Q: The target is a response regulatory domain-containing protein from an Acidobacteriota bacterium.

Target sequence: MTESRPKVLSIDDNLSLNSMRQMVLSVSGFDCDLASTAEQALAMVLTCYYDVILLDYYLPGTTGTQVANTIKTLRPEVPIIVVTGEELFERCDAVHSYLIKGEGPEVLLQRLRAVVTSKRTNARAMEAAAS

Starting binder: NAEERFERALIRLLRRFRRENPEIIDEDNFDRMARLLIRVIRFMADSEMSDEQIEEILIDFFRWYNGNVELSEERIEALARRLLRIIREFRRSQ

Predicted starting complex, target first:
């Protein structure tokens, strides 16, 4: 059986960039929903399943770290990738990994594929051990 | 046919751009970028997006590579405008 397309939530207040990212993901084998605010993102996380979350570090009125912590509380199983303009001195336990802006879509696509593959492999291994 | 001319026009423009800007991206990375961009362009060409929306997405796409490459905004905008012209002609032929 062919596995379903991985579903991504991309959280960024830059509407044009977010739309372009969605399109790149769509033509690359992902389904991608968009959120432009922390409030919208949290509402969507509560109502929809996502395989992975892309989260811009800077959002109006908050940081990606704060949003990541809240999402982790709601959905501890969903990996969160933070996108940032420069390296951060401190890593957040809620965040799976970080991407630097401006390195092109191939870096993002590679990371997304790796994260989804790892998550699905672990789920299959746990399923097999339980039976 | 019109789809083949469309894709060839896109490839020709992109390869010319690479020749004029060899410092931007090596050949393997250019080929990967070009293949992805053409898929994005075909998706947009079949959509109900306005010319303004398409141009904005094209500009943002090239900016995505610009974090490690010094490509001027003027050159990005000029390339996006030329790509948009090709897209508009294809849409009219449909």
């Amino acid at each position: 059986m062919t596995e379903s397309r991985p579903k991504v939530l991309s959280i960024d207040d830059n509407l044009s960039l977010n739309s372009m990212r969605q399109m790149v993901l769509s033509v690359s084998g992902f389904d991608c929903d968009l959120a432009s605010t922390a409030e919208q993102a949290l509402a969507m996380v509560l109502t929809c399943y996502y395989d992975v979350i892309l989260l811009d570090y800077y959002l109006p009125g908050t940081t990606g770290t704060q949003v990541a912590n809240t999402i982790k509380t709601l959905r501890p199983e969903v990996p969160i990738i933070v996108v940032t303009g420069e390296e951060l001195f401190e890593r957040c336990d809620a965040v799976h990994s970080y991407l630097i802006k401006g390195e092109g879509p191939e870096v993002l696509l590679q990371r997304l594929r790796a994260v989804v593959t790892s998550k699905r492999t672990n789920a299959r291994a746990m399923e097999a051990a339980a039976s | 046919n019109a789809e083949e001319r469309f894709e060839r026009a896109l490839i020709r423009l992109l390869r010319r751009f690479r020749r004029e800007n060899p410092e931007i991206i090596d050949e393997d990375n250019f080929d990967r970028m070009a293949r992805l961009l053409i898929r994005v362009i075909r998706f947009m060409a079949d959509s109900e997006m306005s010319d303004e929306q398409i141009e904005e997405i094209l500009i943002d796409f090239f900016r995505w590579y610009n974090g490690n490459v010094e490509l001027s905004e003027e050159r990005i905008e000029a390339l996006a405008r030329r790509l948009l012209r090709i897209i508009r002609e294809f849409r009219r032929s449909q």

A: Every structure and binding effect here is a model's prediction, plausible perhaps, but not measured.

Q: The first round changes the binder by R32P/I57V. Arg32 only grazes the target's Glu106, while Ile57 rests against its Met20 and Met23. What happens?

A: The calculation has no real preference, so the starting design remains the incumbent, the best so far. Pro32 settles against Glu106, and the shorter Val57 keeps Met23 but loses Met20. Small gains and losses may cancel.

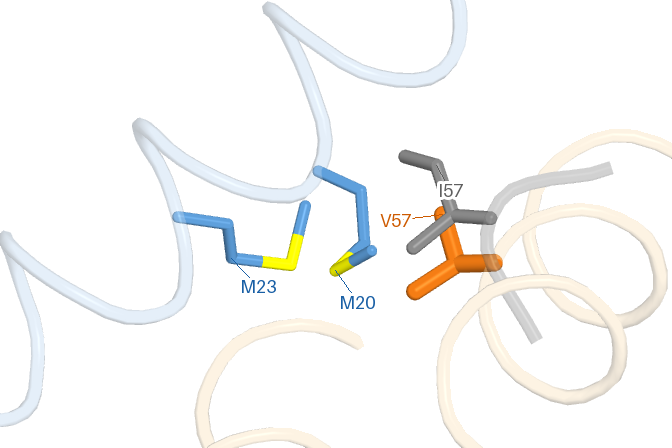
I57V beside the target's Met20 and Met23, with the old side chain gray, the new one orange and target residues blue. Each close-up shows one of several predicted models, with close polar atoms joined by dashes; the text goes by what most predictions agree on, which may be fewer bonds.

Q: What about L36E/I57S? Leu36, in the binder's second helix, touches the target's Val24 and Pro105, and Ile57, in the third, meets the two methionines.

A: It underperforms badly in silico, and the model cannot place the binder reliably. Both changes put polar groups against a greasy surface, probably giving up water with little in return. The incumbent stays.

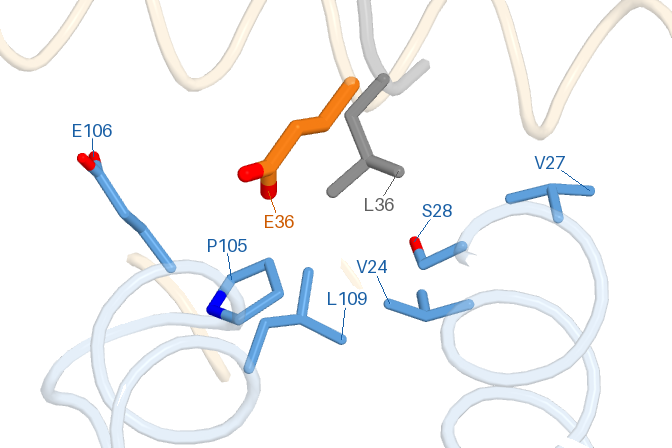
L36E with the target's Val24, Pro105 and neighboring residues.

Q: Next is R32K/F61E. Arg32 is peripheral, and Phe61 lies against the target's Met20 and Val24.

A: This pair is strongly disfavored by the calculation, with no dependable binding arrangement. Lysine for arginine is conservative, so the likelier cause is glutamate bringing a charge into a hydrophobic contact.

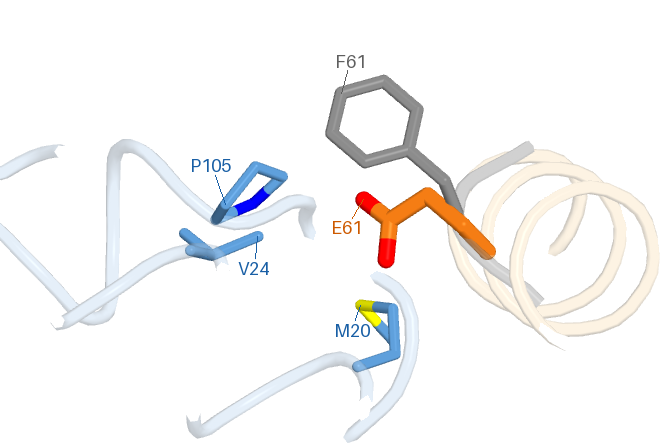
F61E, laid onto the earlier design's pose, near the target's Met20, Val24 and Pro105.

Q: And E56G/D60A? In the binder's third helix, Glu56 touches the target's Ser16, while Asp60 hydrogen-bonds to that serine and contacts Met20.

A: The pair is expected to reduce affinity and is dropped. Gly56 hardly reaches Ser16, and Ala60 keeps Met20 but cannot make the hydrogen bond. The binder's Arg39 also loses its bond to the target's Val27 backbone. Glycine may additionally loosen the helix.

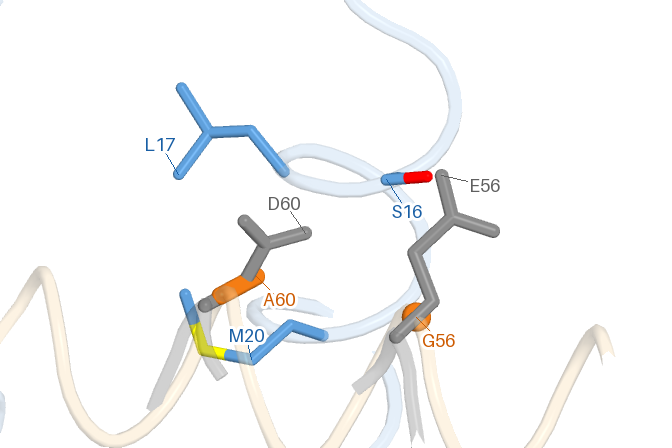
E56G/D60A facing the target's Ser16, Leu17 and Met20.

Q: How does F43M/W64N/N68K fare? Phe43 touches the target's Met23, and Asn68 brushes its Gly102 and Glu103. Trp64 spans the target's Met20, Arg21, Val24, Gly102, Gly104, Pro105 and Leu108, with a backbone hydrogen bond to Gly104.

A: It underperforms the incumbent by a wide margin in silico. Met43 adds contacts with the target's Ser26 and Val27, and Lys68 stays marginal. Asn64 keeps the backbone bond but packs only against Met20. Losing the broad indole ring is the probable cause, though that change is not isolated.

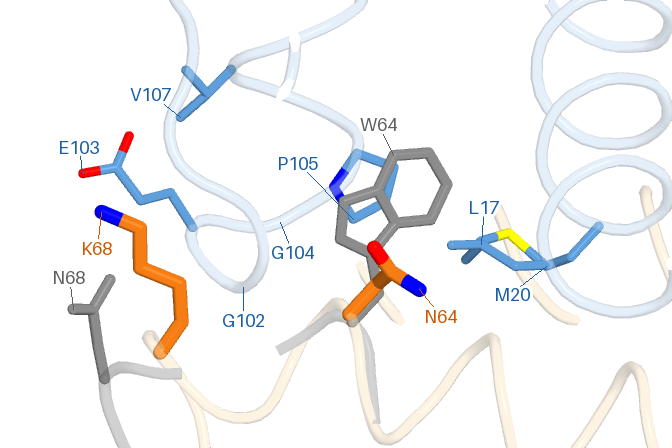
W64N/N68K near the target's Met20, Gly102, Gly104 and Pro105.

Q: R32N/F61W revisits the binder's Arg32, near the target's Glu106, and Phe61, against its Met20 and Val24. What is the verdict?

A: A large reduction in affinity is expected. Asn32 touches Glu106, and Trp61 keeps the old partners while adding the target's Pro105. However, the binder's Leu36 loses Val24, and its Trp64 loses the backbone bond to Gly104. The bigger ring may crowd its neighbors out of place.

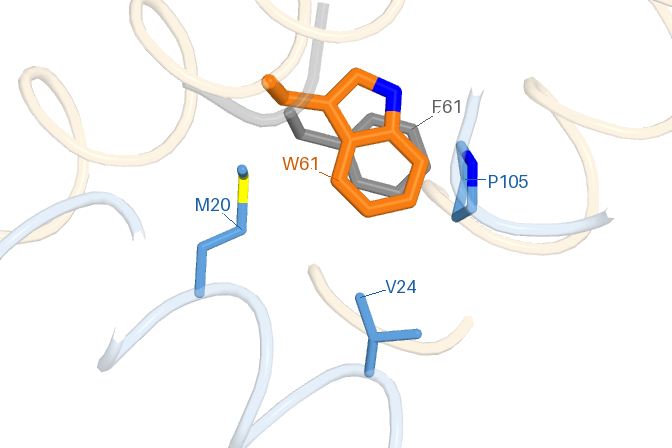
F61W against the target's Met20, Val24 and Pro105.

Q: Consider L36M/R39Y/M49Q. Leu36 contacts the target's Val24 and Pro105, Arg39 leans on its Val27 and hydrogen-bonds to that backbone, and Met49, in a binder loop, touches its Met23.

A: The calculation heavily disfavors this set and finds no convincing complex. Methionine is more flexible than leucine, tyrosine lacks arginine's reach and charge, and glutamine is polar. Any of these could matter, and there are no reliable contacts to decide among them.

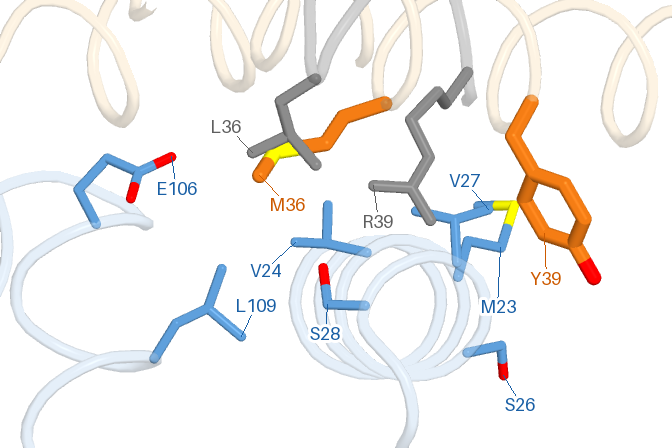
L36M/R39Y near the target's Val24, Val27 and Leu109.

Q: What of R39V/I57S/F61L? That alters Arg39's bond to the target's Val27, Ile57's contact with its Met20 and Met23, and Phe61's with Met20 and Val24.

A: It performs on a par with the incumbent in silico and is not kept. Val39 touches Val27 without the bond, Ser57 barely reaches Met20, and Leu61 retains Met20. The binder's Trp64 gains a backbone bond to the target's Glu103. Since serine is tolerated here, L36E looks the likelier culprit in round two.

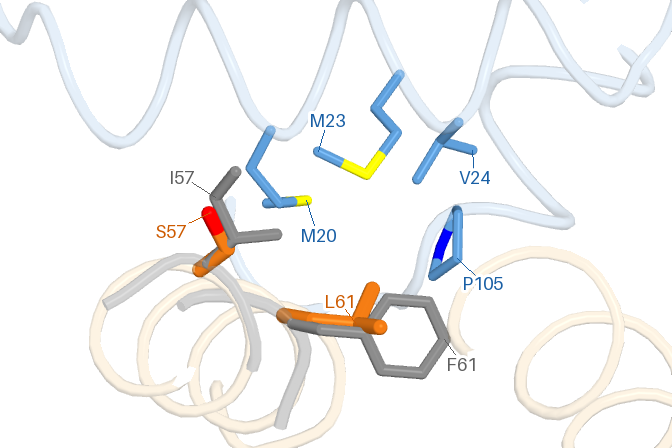
I57S/F61L beside the target's Met20, Met23 and Val24.

Q: Then comes D46E/I57M/F61L. Asp46 has no lasting contact with the target, while Ile57 and Phe61 share its Met20 and also touch Met23 and Val24, respectively.

A: This combination is expected to enhance affinity and becomes the incumbent. Glu46 stays clear of the target, Met57 holds both methionines, and Leu61 keeps Met20. The binder's Leu36 now also reaches the target's Leu109. A flexible methionine beside a compact leucine may let the helices seat better, though no single change can take the credit.

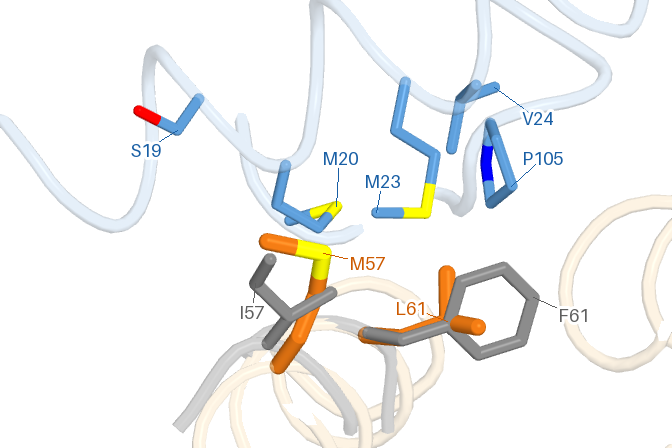
I57M/F61L facing the target's Met20, Met23 and Val24.

Q: On that design, what does F43L/M57K/N68S do? Phe43 now touches the target's Met23 and Val27, Met57 its Met20 and Met23, and Asn68 skims its loop around Gly102.

A: Predicted affinity is essentially unchanged, so the incumbent holds. Leu43 loses Val27, and Ser68 remains peripheral. Lys57 contacts both methionines and hydrogen-bonds to the target's Ser19. Its long carbon chain can probably stand in for methionine while its charged tip finds a polar partner.

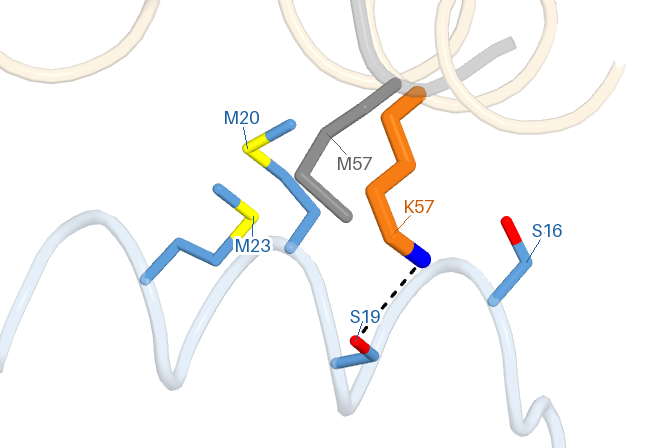
M57K with the target's Ser16, Ser19, Met20 and Met23.

Q: And L36N/R39F/M49I? Leu36 sits against the target's Val24, Pro105 and Leu109, Arg39 bonds to its Val27 backbone, and Met49 now has no stable partner.

A: The variant underperforms severely in silico, without a trustworthy placement. Polar asparagine seems a poor match for that hydrophobic patch. Each replacement of Leu36 so far has accompanied this result, suggesting that the leucine's shape matters, though an aromatic residue at binder position 39 could also contribute.

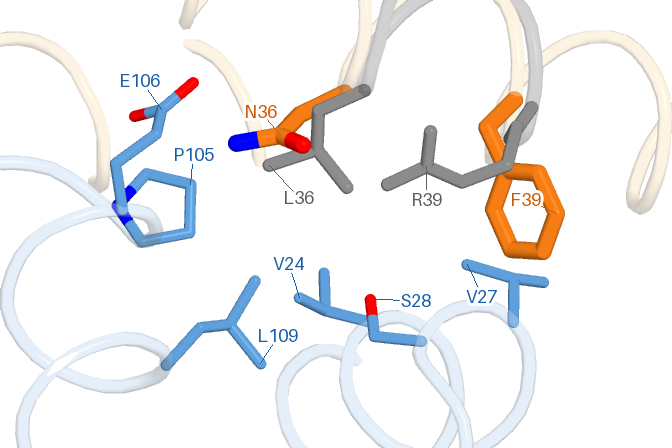
L36N/R39F, laid onto the earlier design's pose, near the target's Val24, Val27, Pro105 and Leu109.

Q: How about F43K/M49Y? Phe43 rests on the target's Met23 and Val27, while Met49 makes no consistent contact.

A: The calculation favors it, and both changes pass into a new incumbent. Lys43 lies along the target's Met23, Ser26 and Val27. Tyr49 packs against Met23 and hydrogen-bonds to the target's Ser19, and the binder's Trp64 gains another bond to the Gly104 backbone. Both new side chains pair a nonpolar body with a polar tip, which plausibly suits this border of greasy residues and serines.

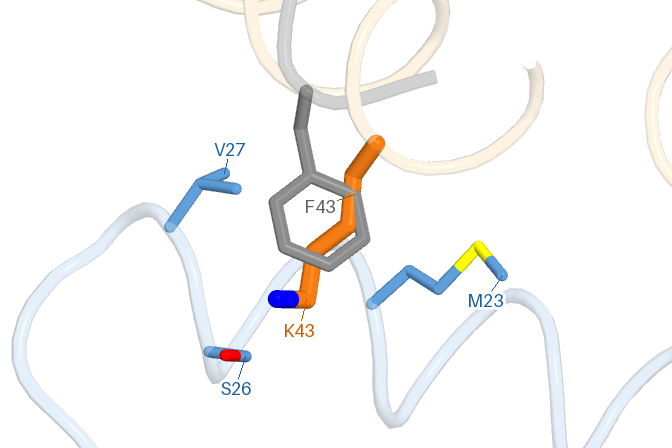
F43K alongside the target's Met23, Ser26 and Val27.

Q: Next, Y65A/N68G/L83V. Tyr65 touches the target's Pro105 and Glu106, hydrogen-bonding to the latter. Asn68 grazes its Gly102, and Leu83, in the binder's fourth helix, has no regular target contact.

A: In silico it is a draw, and the incumbent stays. Ala65 scarcely touches Pro105, while Gly68 and Val83 contribute little. Other binder residues may compensate: Arg32 forms a salt bridge with Glu106, Met33 meets Pro105, and Lys43 bonds to the target's Ser26.

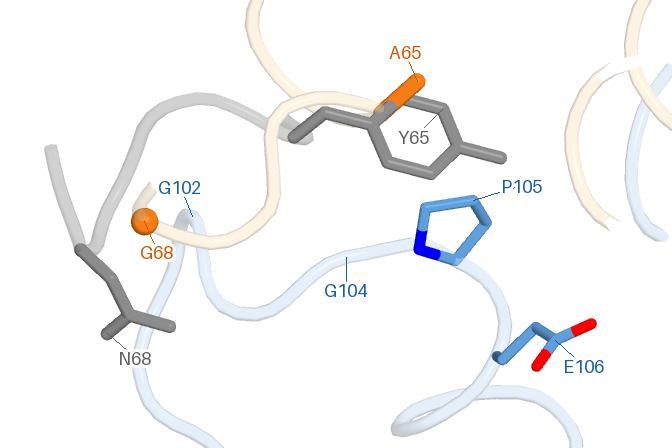
Y65A/N68G near the target's Gly102, Pro105 and Glu106.

Q: What follows from Q53F/M57R? Gln53 lightly touches the target's Ser16. Met57 bonds to that serine through the backbone and packs against it, Ser19, Met20 and Met23.

A: Affinity is expected to fall, so neither change is retained. Phe53 makes only glancing contacts, and Arg57 keeps just Ser16 and Met20. The binder's Tyr49 loses its bond to Ser19, and its Trp64 loses Met20. Since lysine was tolerated at position 57, the added bulk of the pair seems a better explanation than charge alone.

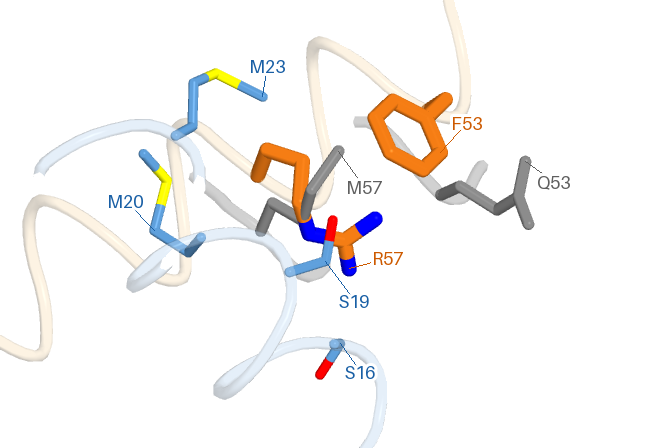
Q53F/M57R beside the target's Ser16, Ser19, Met20 and Met23.

Q: And M44I/D60A/R63E? Met44 contacts the target's Met23, Asp60 bonds to its Ser16 and touches Leu17, and Arg63 just brushes its Gly102.

A: The calculation rates it level with the incumbent, which remains. Ile44 adds the target's Met20, Ala60 touches Ser16 and Leu17 without the bond, and Glu63 stays marginal. The Asp60 bond thus looks dispensable here, hinting that glycine mattered in round four, although the extra packing could mask a cost.

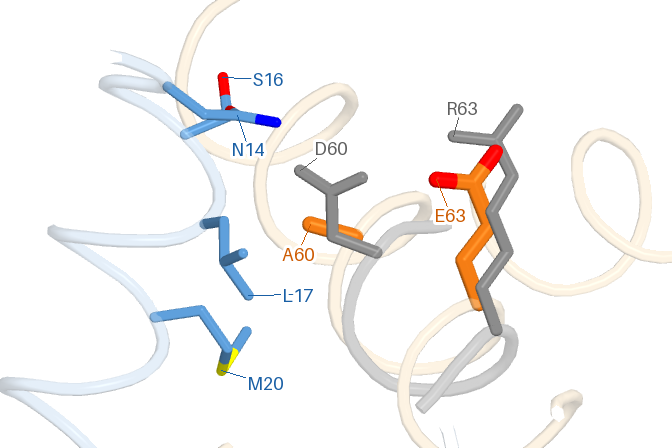
D60A/R63E near the target's Asn14, Ser16, Leu17 and Met20.

Q: What does E56Q/R63A do? Glu56 leans on the target's Ser16, and Arg63 hardly meets its Gly102.

A: No appreciable shift in affinity is expected, and the incumbent is kept. Gln56 preserves the Ser16 contact and Ala63 stays at the fringe, so neither charge appears essential. The binder's Arg39 and Trp64 each lose a hydrogen bond at little apparent cost.

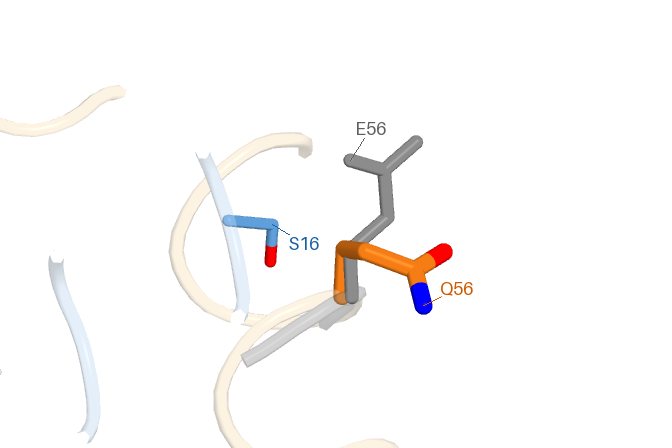
E56Q next to the target's Ser16.

Q: How does V40Y/N66D compare? Val40 sits against the target's Val24, and Asn66, in a binder loop, skims its Gly102.

A: It is sharply disfavored by the calculation. Tyr40 touches Val24 and the target's Val27, and Asp66 remains peripheral. However, the binder's Leu36 loses the target's Pro105, and its Tyr65 no longer packs against Glu106. The large ring probably wedges the surfaces apart, though the new charge cannot be excluded.

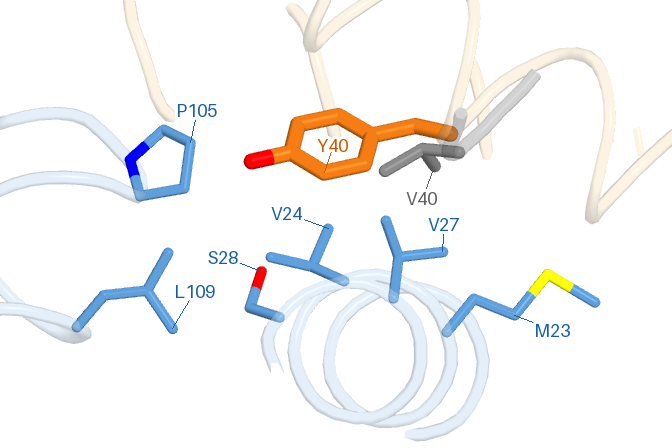
V40Y among the target's Met23, Val24, Val27 and Pro105.

Q: Which design comes out best overall?

A: The incumbent from round twelve, carrying F43K/D46E/M49Y/I57M/F61L. It far outperforms the starting design in silico, with a confidently predicted interface.

Its sequence is: NAEERFERALIRLLRRFRRENPEIIDEDNFDRMARLLIRVIRKMAESEYSDEQIEEMLIDLFRWYNGNVELSEERIEALARRLLRIIREFRRSQ

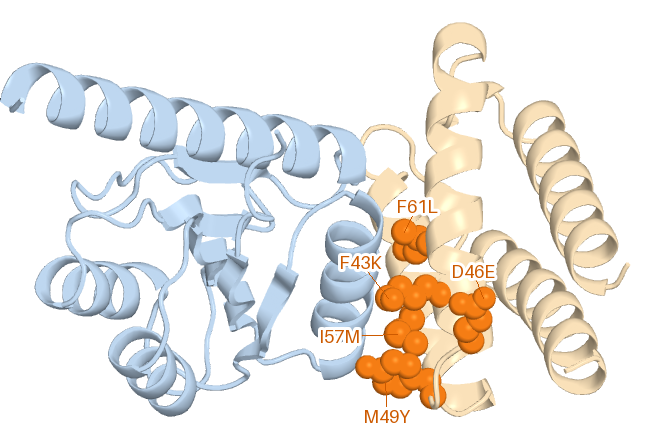
The final complex, with the target pale blue, the binder pale orange and side chains that differ from the start as orange spheres.

Q: So what does this target want from a binder?

A: The predictions favor close hydrophobic packing over the target's Met20, Met23, Val24, Pro105 and Leu109. On the binder, that means a broad Trp64 bridging the target's helix and its Gly102 to Gly104 loop, leucine at 36, a small side chain like valine at 40, and a moderate nonpolar one like leucine at 61. Flexible methionine suits 57, though that position is more forgiving.

Along the target's Ser19, Met23 and Ser26, they favor nonpolar bodies with polar tips, as in the binder's Lys43 and Tyr49 together. Binder positions 63, 65 and 68 tolerate smaller residues, and individual hydrogen bonds from Arg39 or Asp60 appear negotiable.

The calculation disfavors designs that replace Leu36, shrink Trp64, put a charge at 61, or place oversized rings at 40 or 61, and glycine at 56 is suspect. Because changes always came in combination, each of these preferences is an inference.